A glutamate on a β-strand of ribosome maturation factor RimP, from Porphyromonadaceae, marks the site addressed here by a 75-residue minibinder. All structures and binding effects below are computed, and none is measured.

Target: MISKAEIEQIVETYLASDPCLFLVEVTVDSQNRITVTIDSDSSVDISICVALSKHIESCLDRDIEDFELEVGSAGISSPIVSLRQWQKYIDKPVEILLKTGVKEEGRLLFVDSASICLEVVRRIKPEGSKRKKDVPTEVQLALDDIKRACYKVEM

Starting binder: SRALRRFLRRFDRRTRRRLRRLRRLARRRGVSFAAVDDQAQLLGRRIPSASLAEFFAFVDRDGNEVPLEELEAAQ

This is the structural model for those sequences.
């Protein structure tokens, strides 16, 4: 039976030769559908995913236990879950869904092992002005309070 | 997966349909699927179908890429 831990070890060992690449997530379901997500400090092109697919295939034996394999990058459409992924999005717009159901969005200023800091633009009325202005406000959020985060595509 | 579905919305309807068919054909034959979400291309809302091979690949048991047309023709 193919386990998540077995696939994680195969991938981690393979990626060790390139310090810019890292494993984001492995899932294995009850039908042996394996999904592997990697990321890079820079970019992942398709040839990297093809090479990883070939490596995983060489470590497993379909005659013993069949499987389906998908290998992909954690691109702009993927959830941000690891500290290393968060660091890629410093100074970029992100969307946050808190576990409470509250949504926040803003520019990522800072991340550490426990929290992030966002610059959220709030529309407030400054003293002495009749008009509201967009005011950048720093908001600190605990990672433990975040249900899901991703890059915000601006248009 | 959710991430893949969100990425696929960058492609037109015909391209999404073609990719769905390709993935089904690959699944039947034990051909693996690979995908990348190129961050530089996310500045555009629509990605042309001619770029499909830059983002998606199909890999056989020997680790060789299967051209998209070949996978479709094996039907």
């Amino acid at each position: 039976m193919i386990s998540k831990a077995e696939i994680e070890q195969i991938v981690e060992t393979y990626l060790a030769s390139d310090p810019c690449l890292f494993l984001v997530e492995v899932t294995v379901d009850s039908q042996n559908r394996i999904t592997v997500t990697i990321d890079s400090d820079s970019s992942v092109d398709i040839s990297i995913c093809v090479a990883l697919s070939k490596h995983i295939e060489s470590c497993l034996d379909r005659d013993i236990e069949d499987f389906e394999l998908e290998v992909g990058s954690a691109g702009i459409s993927s959830p941000i879950v690891s500290l290393r992924q968060w660091q890629k999005y410093i100074d970029k717009p992100v969307e946050i869904l808190l576990k409470t159901g509250v949504k926040e969005e803003g520019r990522l200023l800072f991340v550490d092992s426990a929290s992030i800091c966002l610059e959220v633009v709030r529309r407030i009325k400054p003293e002495g002005s009749k008009r509201k202005k967009d005011v950048p406000t720093e908001v600190q959020l605990a990672l433990d309070d975040i249900k899901r985060a991703c890059y915000k595509v601006e248009m | 997966s959710r991430a893949l579905r969100r990425f696929l919305r960058r492609f037109d309807r015909r391209t999404r349909r073609r990719l769905r068919r390709l993935r089904r054909l690959a699944r039947r034959r034990g051909v693996s699927f690979a995908a990348v979400d190129d961050q530089a291309q996310l500045l555009g809302r629509r990605i042309p179908s001619a770029s499909l091979a830059e983002f998606f690949a199909f890999v056989d048991r020997d680790g060789n890429e299967v051209p998209l047309e070949e996978l479709e023709a094996a039907q």

This glutamate is the target's E70. The binder's first strand pairs with the target's backbone from L69 to S73, beside a target helix bearing I46, C49 and V50. Each step changes the binder and is compared with the baseline, the best design so far.

## Step 1: F33A

F33A ranks far worse. In the binder's first strand, F33 makes backbone hydrogen bonds to the target's L69 and V71 and rests against E70. With alanine, no reliable binding pose emerges. Alanine offers the same backbone groups, so the ring probably helps hold the paired strands in place.

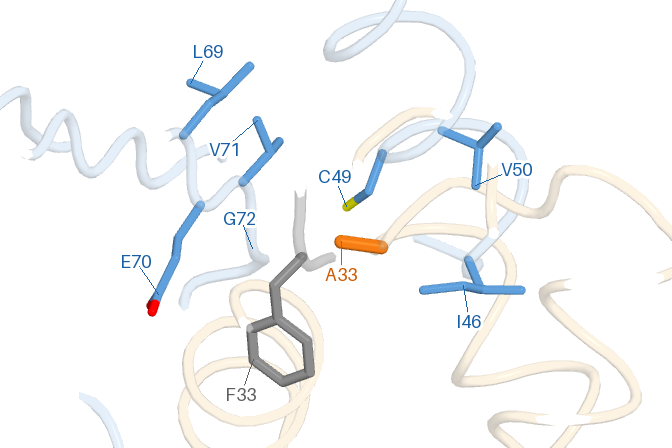
F33A overlaid on the earlier pose near target L69, E70 and V71, with the old side chain gray, the new one orange and target residues blue. Only one of the repeated predictions is pictured each time, with dashes for its possible hydrogen bonds; the description keeps to bonds found in a majority of the models.

## Step 2: D37N + R61H

D37N + R61H leaves predicted binding about level. Both positions lie in binder loops. Asparagine keeps the contacts with the target's S73 and G75 but loses aspartate's hydrogen bonds to I76 and S77. Histidine replaces a positive charge near the target's R62 with a hydrogen bond to it. The effects may be small or may cancel, and the baseline stays.

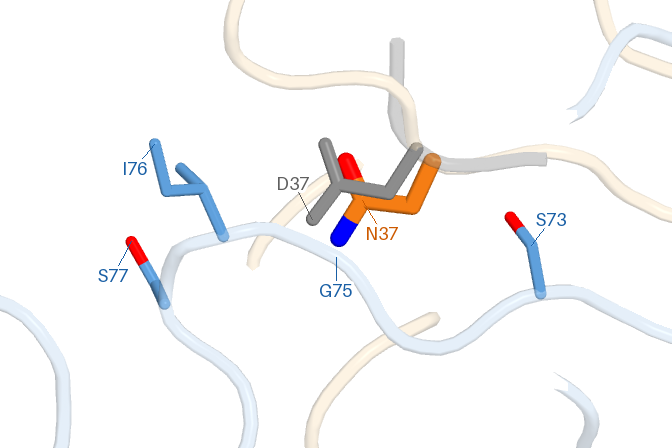
D37N beside target S73, G75, I76 and S77.

## Step 3: A34E + E54D

With A34E + E54D, the design is far less likely to bind, by the model. A34, in the first strand, sits against the target's C49, while loop residue E54 only grazes I46. The variant finds no dependable pose. A carboxylate pushed into a nonpolar patch is a plausible cause, though the two changes are not separated.

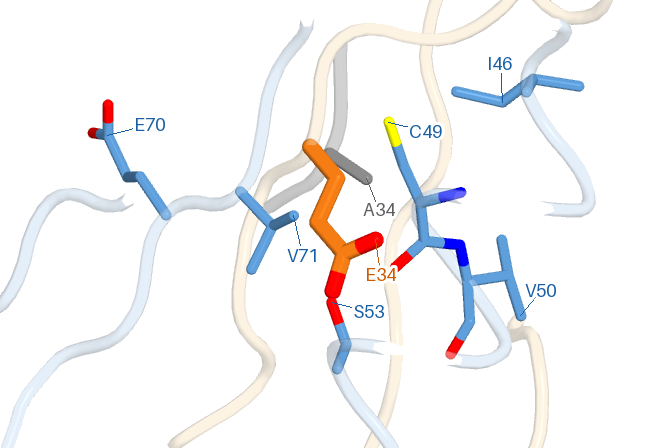
A34E overlaid on the earlier pose among target I46, C49, V50 and V71.

## Step 4: A34L

A34L brings a predicted loss. Leucine reaches beyond the target's C49 to V50, S53 and V71, but the binder's F33 loses its backbone bond to L69, and its S32 loses the hydrogen bond to E57. New polar contacts elsewhere do not compensate. The longer side chain may wedge the strands apart.

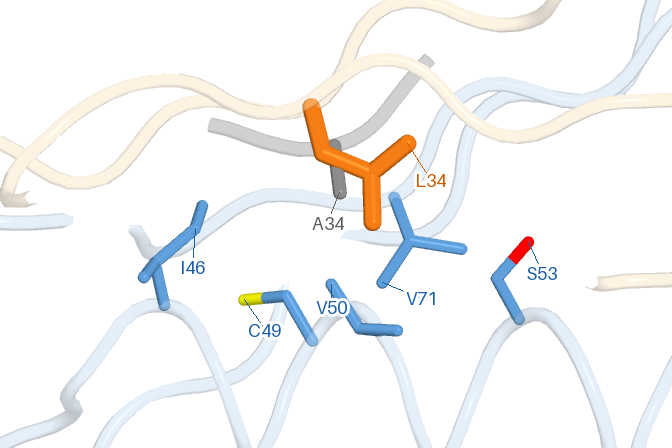
A34L with target C49, V50, S53 and V71.

## Step 5: L19R + A34V

L19R + A34V is predicted to bind more tightly and becomes the baseline. Valine extends position 34's contact from the target's C49 to I46 and V50. Position 19, in the first helix, makes no consistent target contact with either side chain at this stage. The pose shifts, and the binder's V36 leaves the target's V44 and D45. Compact, nonpolar and well suited to strands, valine plausibly fits where leucine crowds, but the gain belongs to the pair.

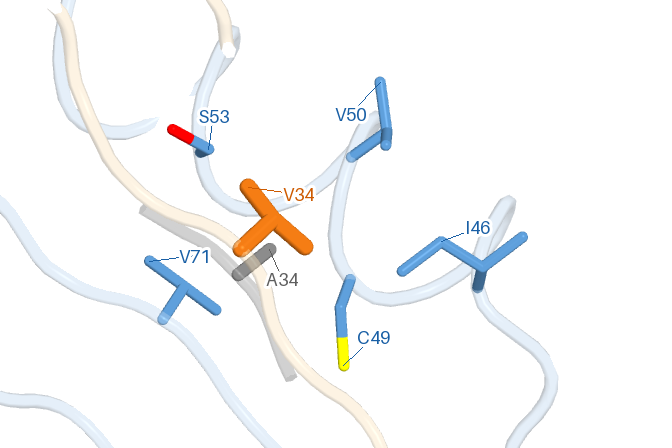
A34V with target I46, C49 and V50.

## Step 6: D37I + E65R

D37I + E65R ranks about the same and is not kept. Isoleucine retains the backbone hydrogen bond to the target's S73, which needs no particular side chain, but loses contact with G75. Loop position 65 lies against the target's V50 with either charge, suggesting that the hydrocarbon stem supplies this contact.

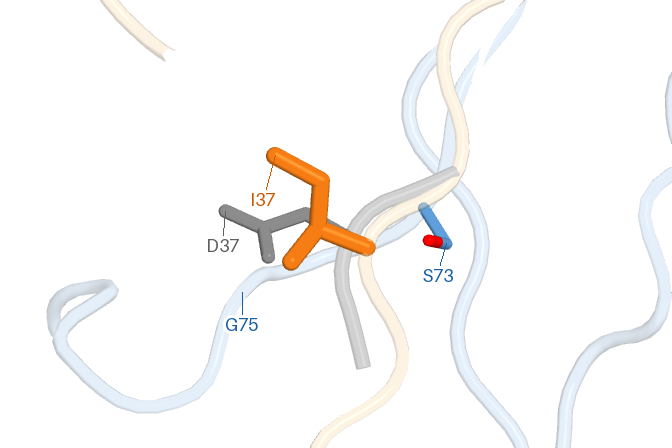
D37I beside target S73 and G75.

## Step 7: R27E + A57E

A large predicted loss follows R27E + A57E. In the first helix, R27 forms a salt bridge with the target's E68 while lying near its positive R33. Glutamate bridges to that arginine instead, but now rests against the like-charged E68. In the second strand, the other new glutamate touches the target's V50 as well as I46, putting charge on a nonpolar surface. Either mismatch could explain the result.

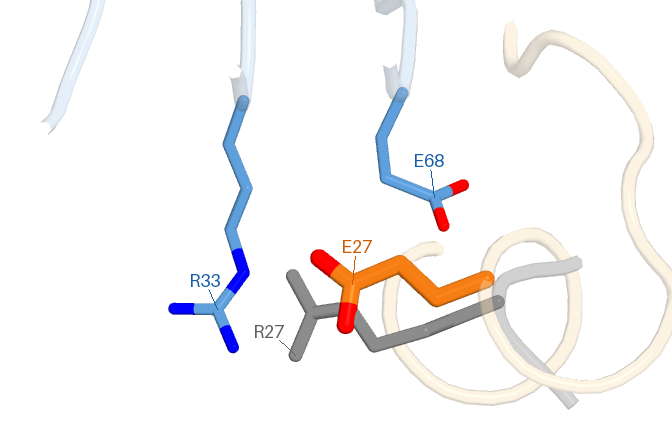
R27E with target R33 and E68.

## Step 8: D38Y

D38Y makes no clear difference to predicted binding. D38, in the second helix, only brushes the target's S43, and tyrosine finds no lasting partner. The added ring seems to have little to work with, and the baseline stands.

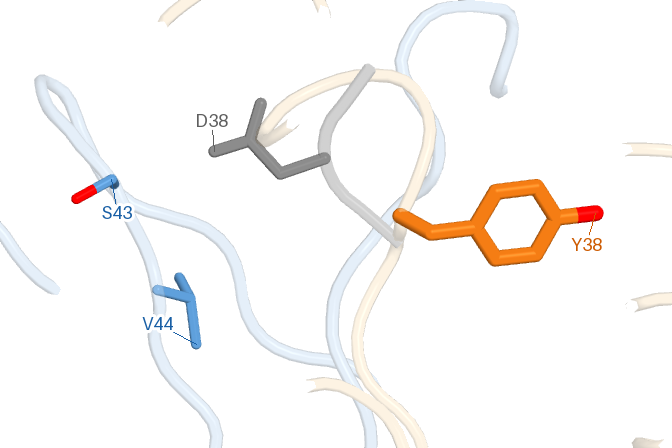
D38Y near target S43 and V44.

## Step 9: R5L + S32Y

R5L + S32Y is predicted to bind more weakly. In the first helix, R5 scarcely reaches the target's V153, whereas leucine meets M155. In the first strand, tyrosine keeps serine's contact with the target's L69, adds packing against E57 and F67, and hydrogen-bonds to E57 and R62. These richer contacts do not explain the loss, and neither change can be singled out.

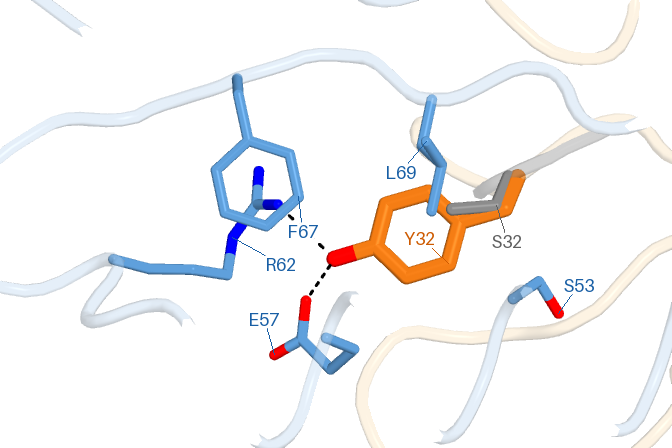
S32Y among target E57, R62, F67 and L69.

## Step 10: A53S

A53S leaves the ranking essentially unchanged and is set aside. This loop position is at the fringe of the target's I46 before and after, so the added hydroxyl appears to gain nothing.

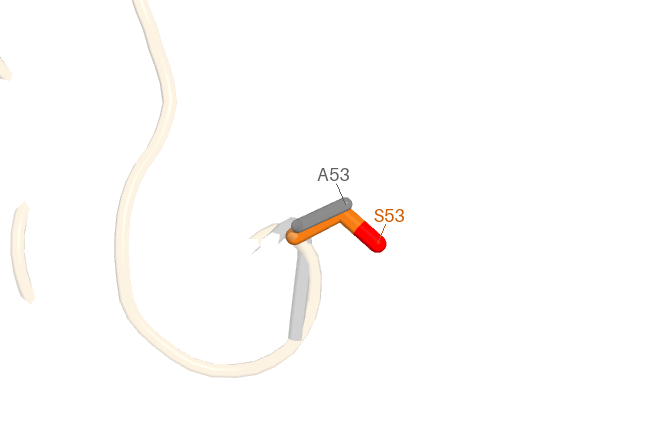
A53S, with no target residue close enough to be drawn.

## Step 11: T15Y

T15Y is predicted to boost binding and joins the baseline. Neither threonine nor tyrosine at this first-helix position holds a target contact, and the binder's V34 loses touch with the target's I46. The contacts do not account for the gain. Tyrosine may steady the binder's own fold, since it generally suits helices better than threonine does.

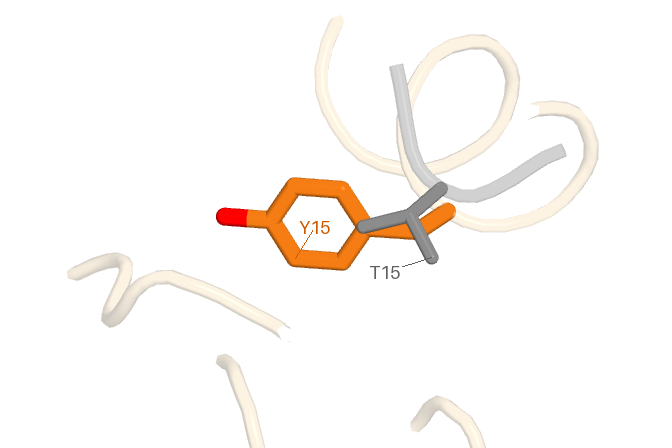
T15Y, with no target residue close enough to be drawn.

## Step 12: D60L

D60L ranks worse. This loop position has no regular target partner in either form. Elsewhere, the binder's D12 gains a hydrogen bond to the target's S77, and its V36 loses contact with S73. Aspartate often stabilizes turns, so leucine may disturb the loop, an indirect effect that the contacts cannot confirm.

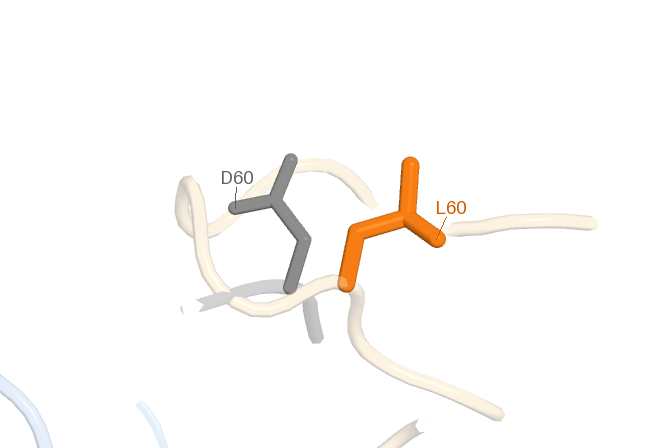
D60L, with no target residue close enough to be drawn.

## Step 13: D37N

On its own, D37N is predicted to bind about as well as the baseline, which stays. Asparagine preserves the backbone bond to the target's S73 and the contact with G75. Together with steps 2 and 6, this suggests that the negative charge here is dispensable.

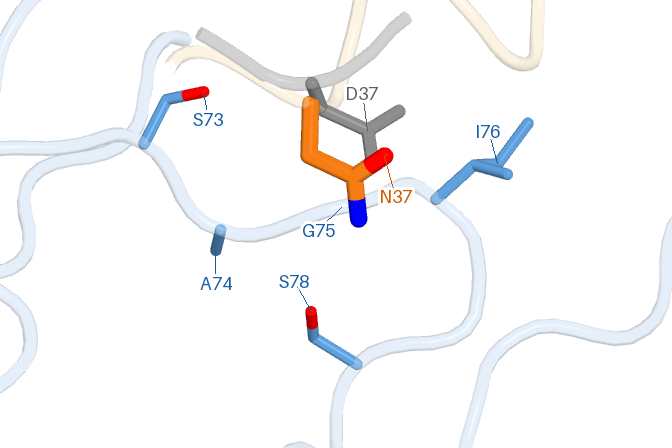
D37N beside target S73, G75 and I76.

## Step 14: F33K + V59H

F33K + V59H is predicted to diminish binding sharply. Lysine keeps the strand pairing and adds a salt bridge to the target's E70. In the second strand, histidine turns valine's glancing contacts into packing on the target's S53, K54 and E57, with a hydrogen bond to S53. Meanwhile, the binder loses side-chain contacts with the target's L69, S73 and V50. The new polar bonds may be poor replacements for nonpolar side chains, particularly the ring removed in step 1, though histidine could also contribute.

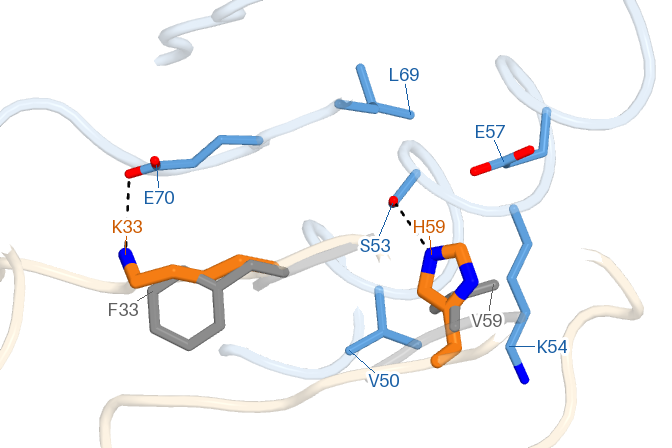
F33K and V59H with target S53, K54, E57 and E70.

## Step 15: R23Q

The predicted effect of R23Q is neutral, and arginine is retained. This first-helix residue exchanges a salt bridge with the target's E70 for a hydrogen bond to it, while the binder's V36 loses contact with C49. An uncharged donor appears to be enough here.

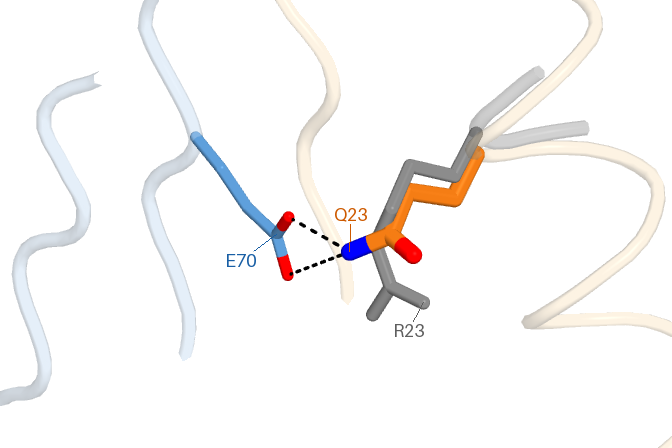
R23Q facing target E70.

## Step 16: F33Q + G63D

F33Q + G63D is much less likely to bind, by the model. Glutamine replaces the ring lying on the target's E70, and aspartate replaces a loop glycine just within reach of the target's K54. No convincing pose results. This agrees with the earlier changes at position 33, although losing glycine's flexibility could also strain the loop.

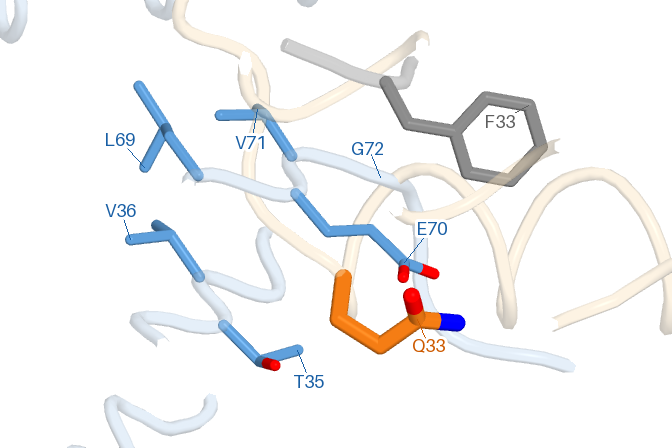
F33Q overlaid on the earlier pose near target L69, E70 and V71.

## Step 17: F33Y

F33Y ranks far worse. Tyrosine keeps the backbone bonds to the target's L69 and V71 and still lies on E70, and only the contact between the binder's V36 and the target's C49 disappears. That hardly explains so large a drop. Across all four replacements, the position seems to need a large, wholly nonpolar side chain, perhaps in a space that cannot accommodate a hydroxyl.

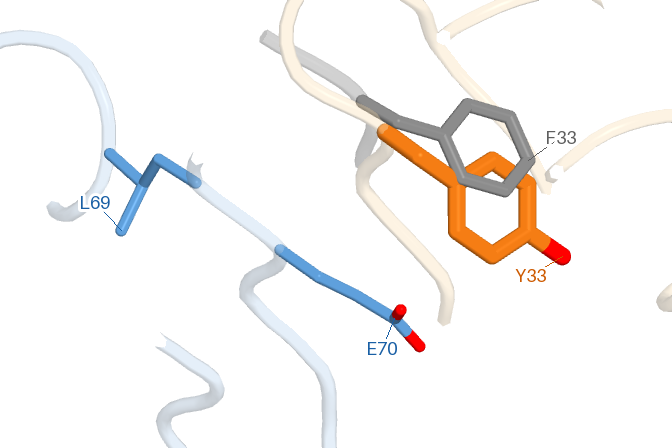
F33Y beside target L69 and E70.

## Step 18: R19K + V59L

R19K + V59L produces no clear predicted gain or loss and is not adopted. In the current baseline, R19 forms a salt bridge with the target's E70, which the shorter lysine hardly reaches. Leucine sits more fully against the target's V50 and K54 than valine does, while the binder's E65 loses V50. Better packing may offset the lost bridge, or both may matter little.

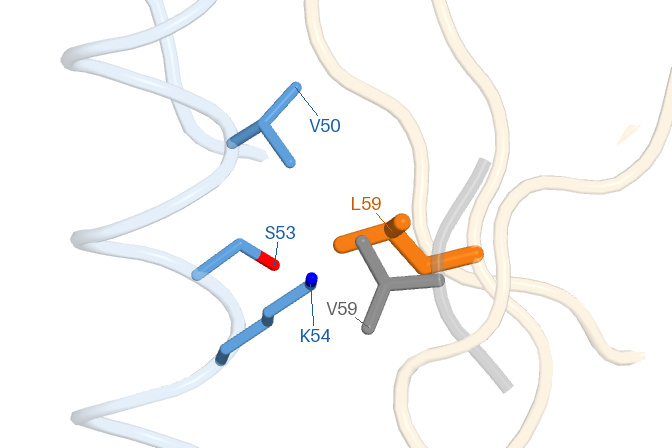
V59L with target V50, S53 and K54.

## What the predictions favor

The best design carries T15Y + L19R + A34V. It ranks far better than the start, and its modelled interface is confident.

Final binder: SRALRRFLRRFDRRYRRRRRRLRRLARRRGVSFVAVDDQAQLLGRRIPSASLAEFFAFVDRDGNEVPLEELEAAQ

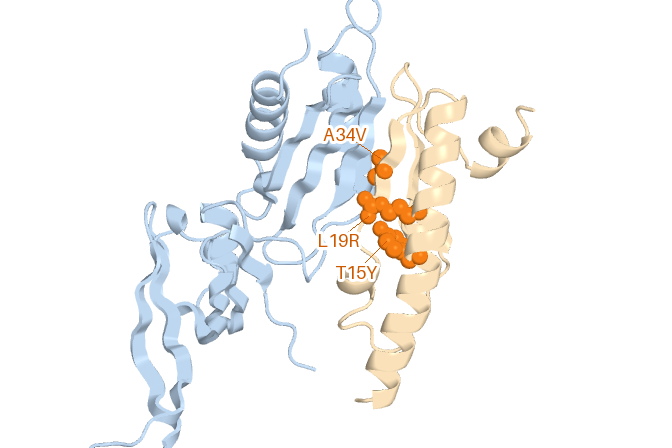
The final complex, with the target pale blue, the binder pale orange and side chains that differ from the start as orange spheres.

The predictions favor a binder strand whose positions 33, 35 and 37 hydrogen-bond through their backbone to the target's L69, V71 and S73. Binder position 33 calls for phenylalanine, as even tyrosine brings a large predicted loss. Compact nonpolar residues, the binder's V34, V36 and A57, cover the target's I46, C49 and V50. Leucine at 34 is disfavored, and charge at 34 or 57 is best avoided, though the evidence on charge comes from paired changes.

The target's acidic E68 and E70 are met by the binder's R19, R23 and R27, with glutamine an acceptable substitute at 23. Binder positions 37, 38 and 53 tolerate the changes tried. Away from the interface, the predictions favor tyrosine at 15 and aspartate over leucine at 60. Extra contacts alone do not ensure a predicted gain, especially when they cost strand pairing or the phenylalanine.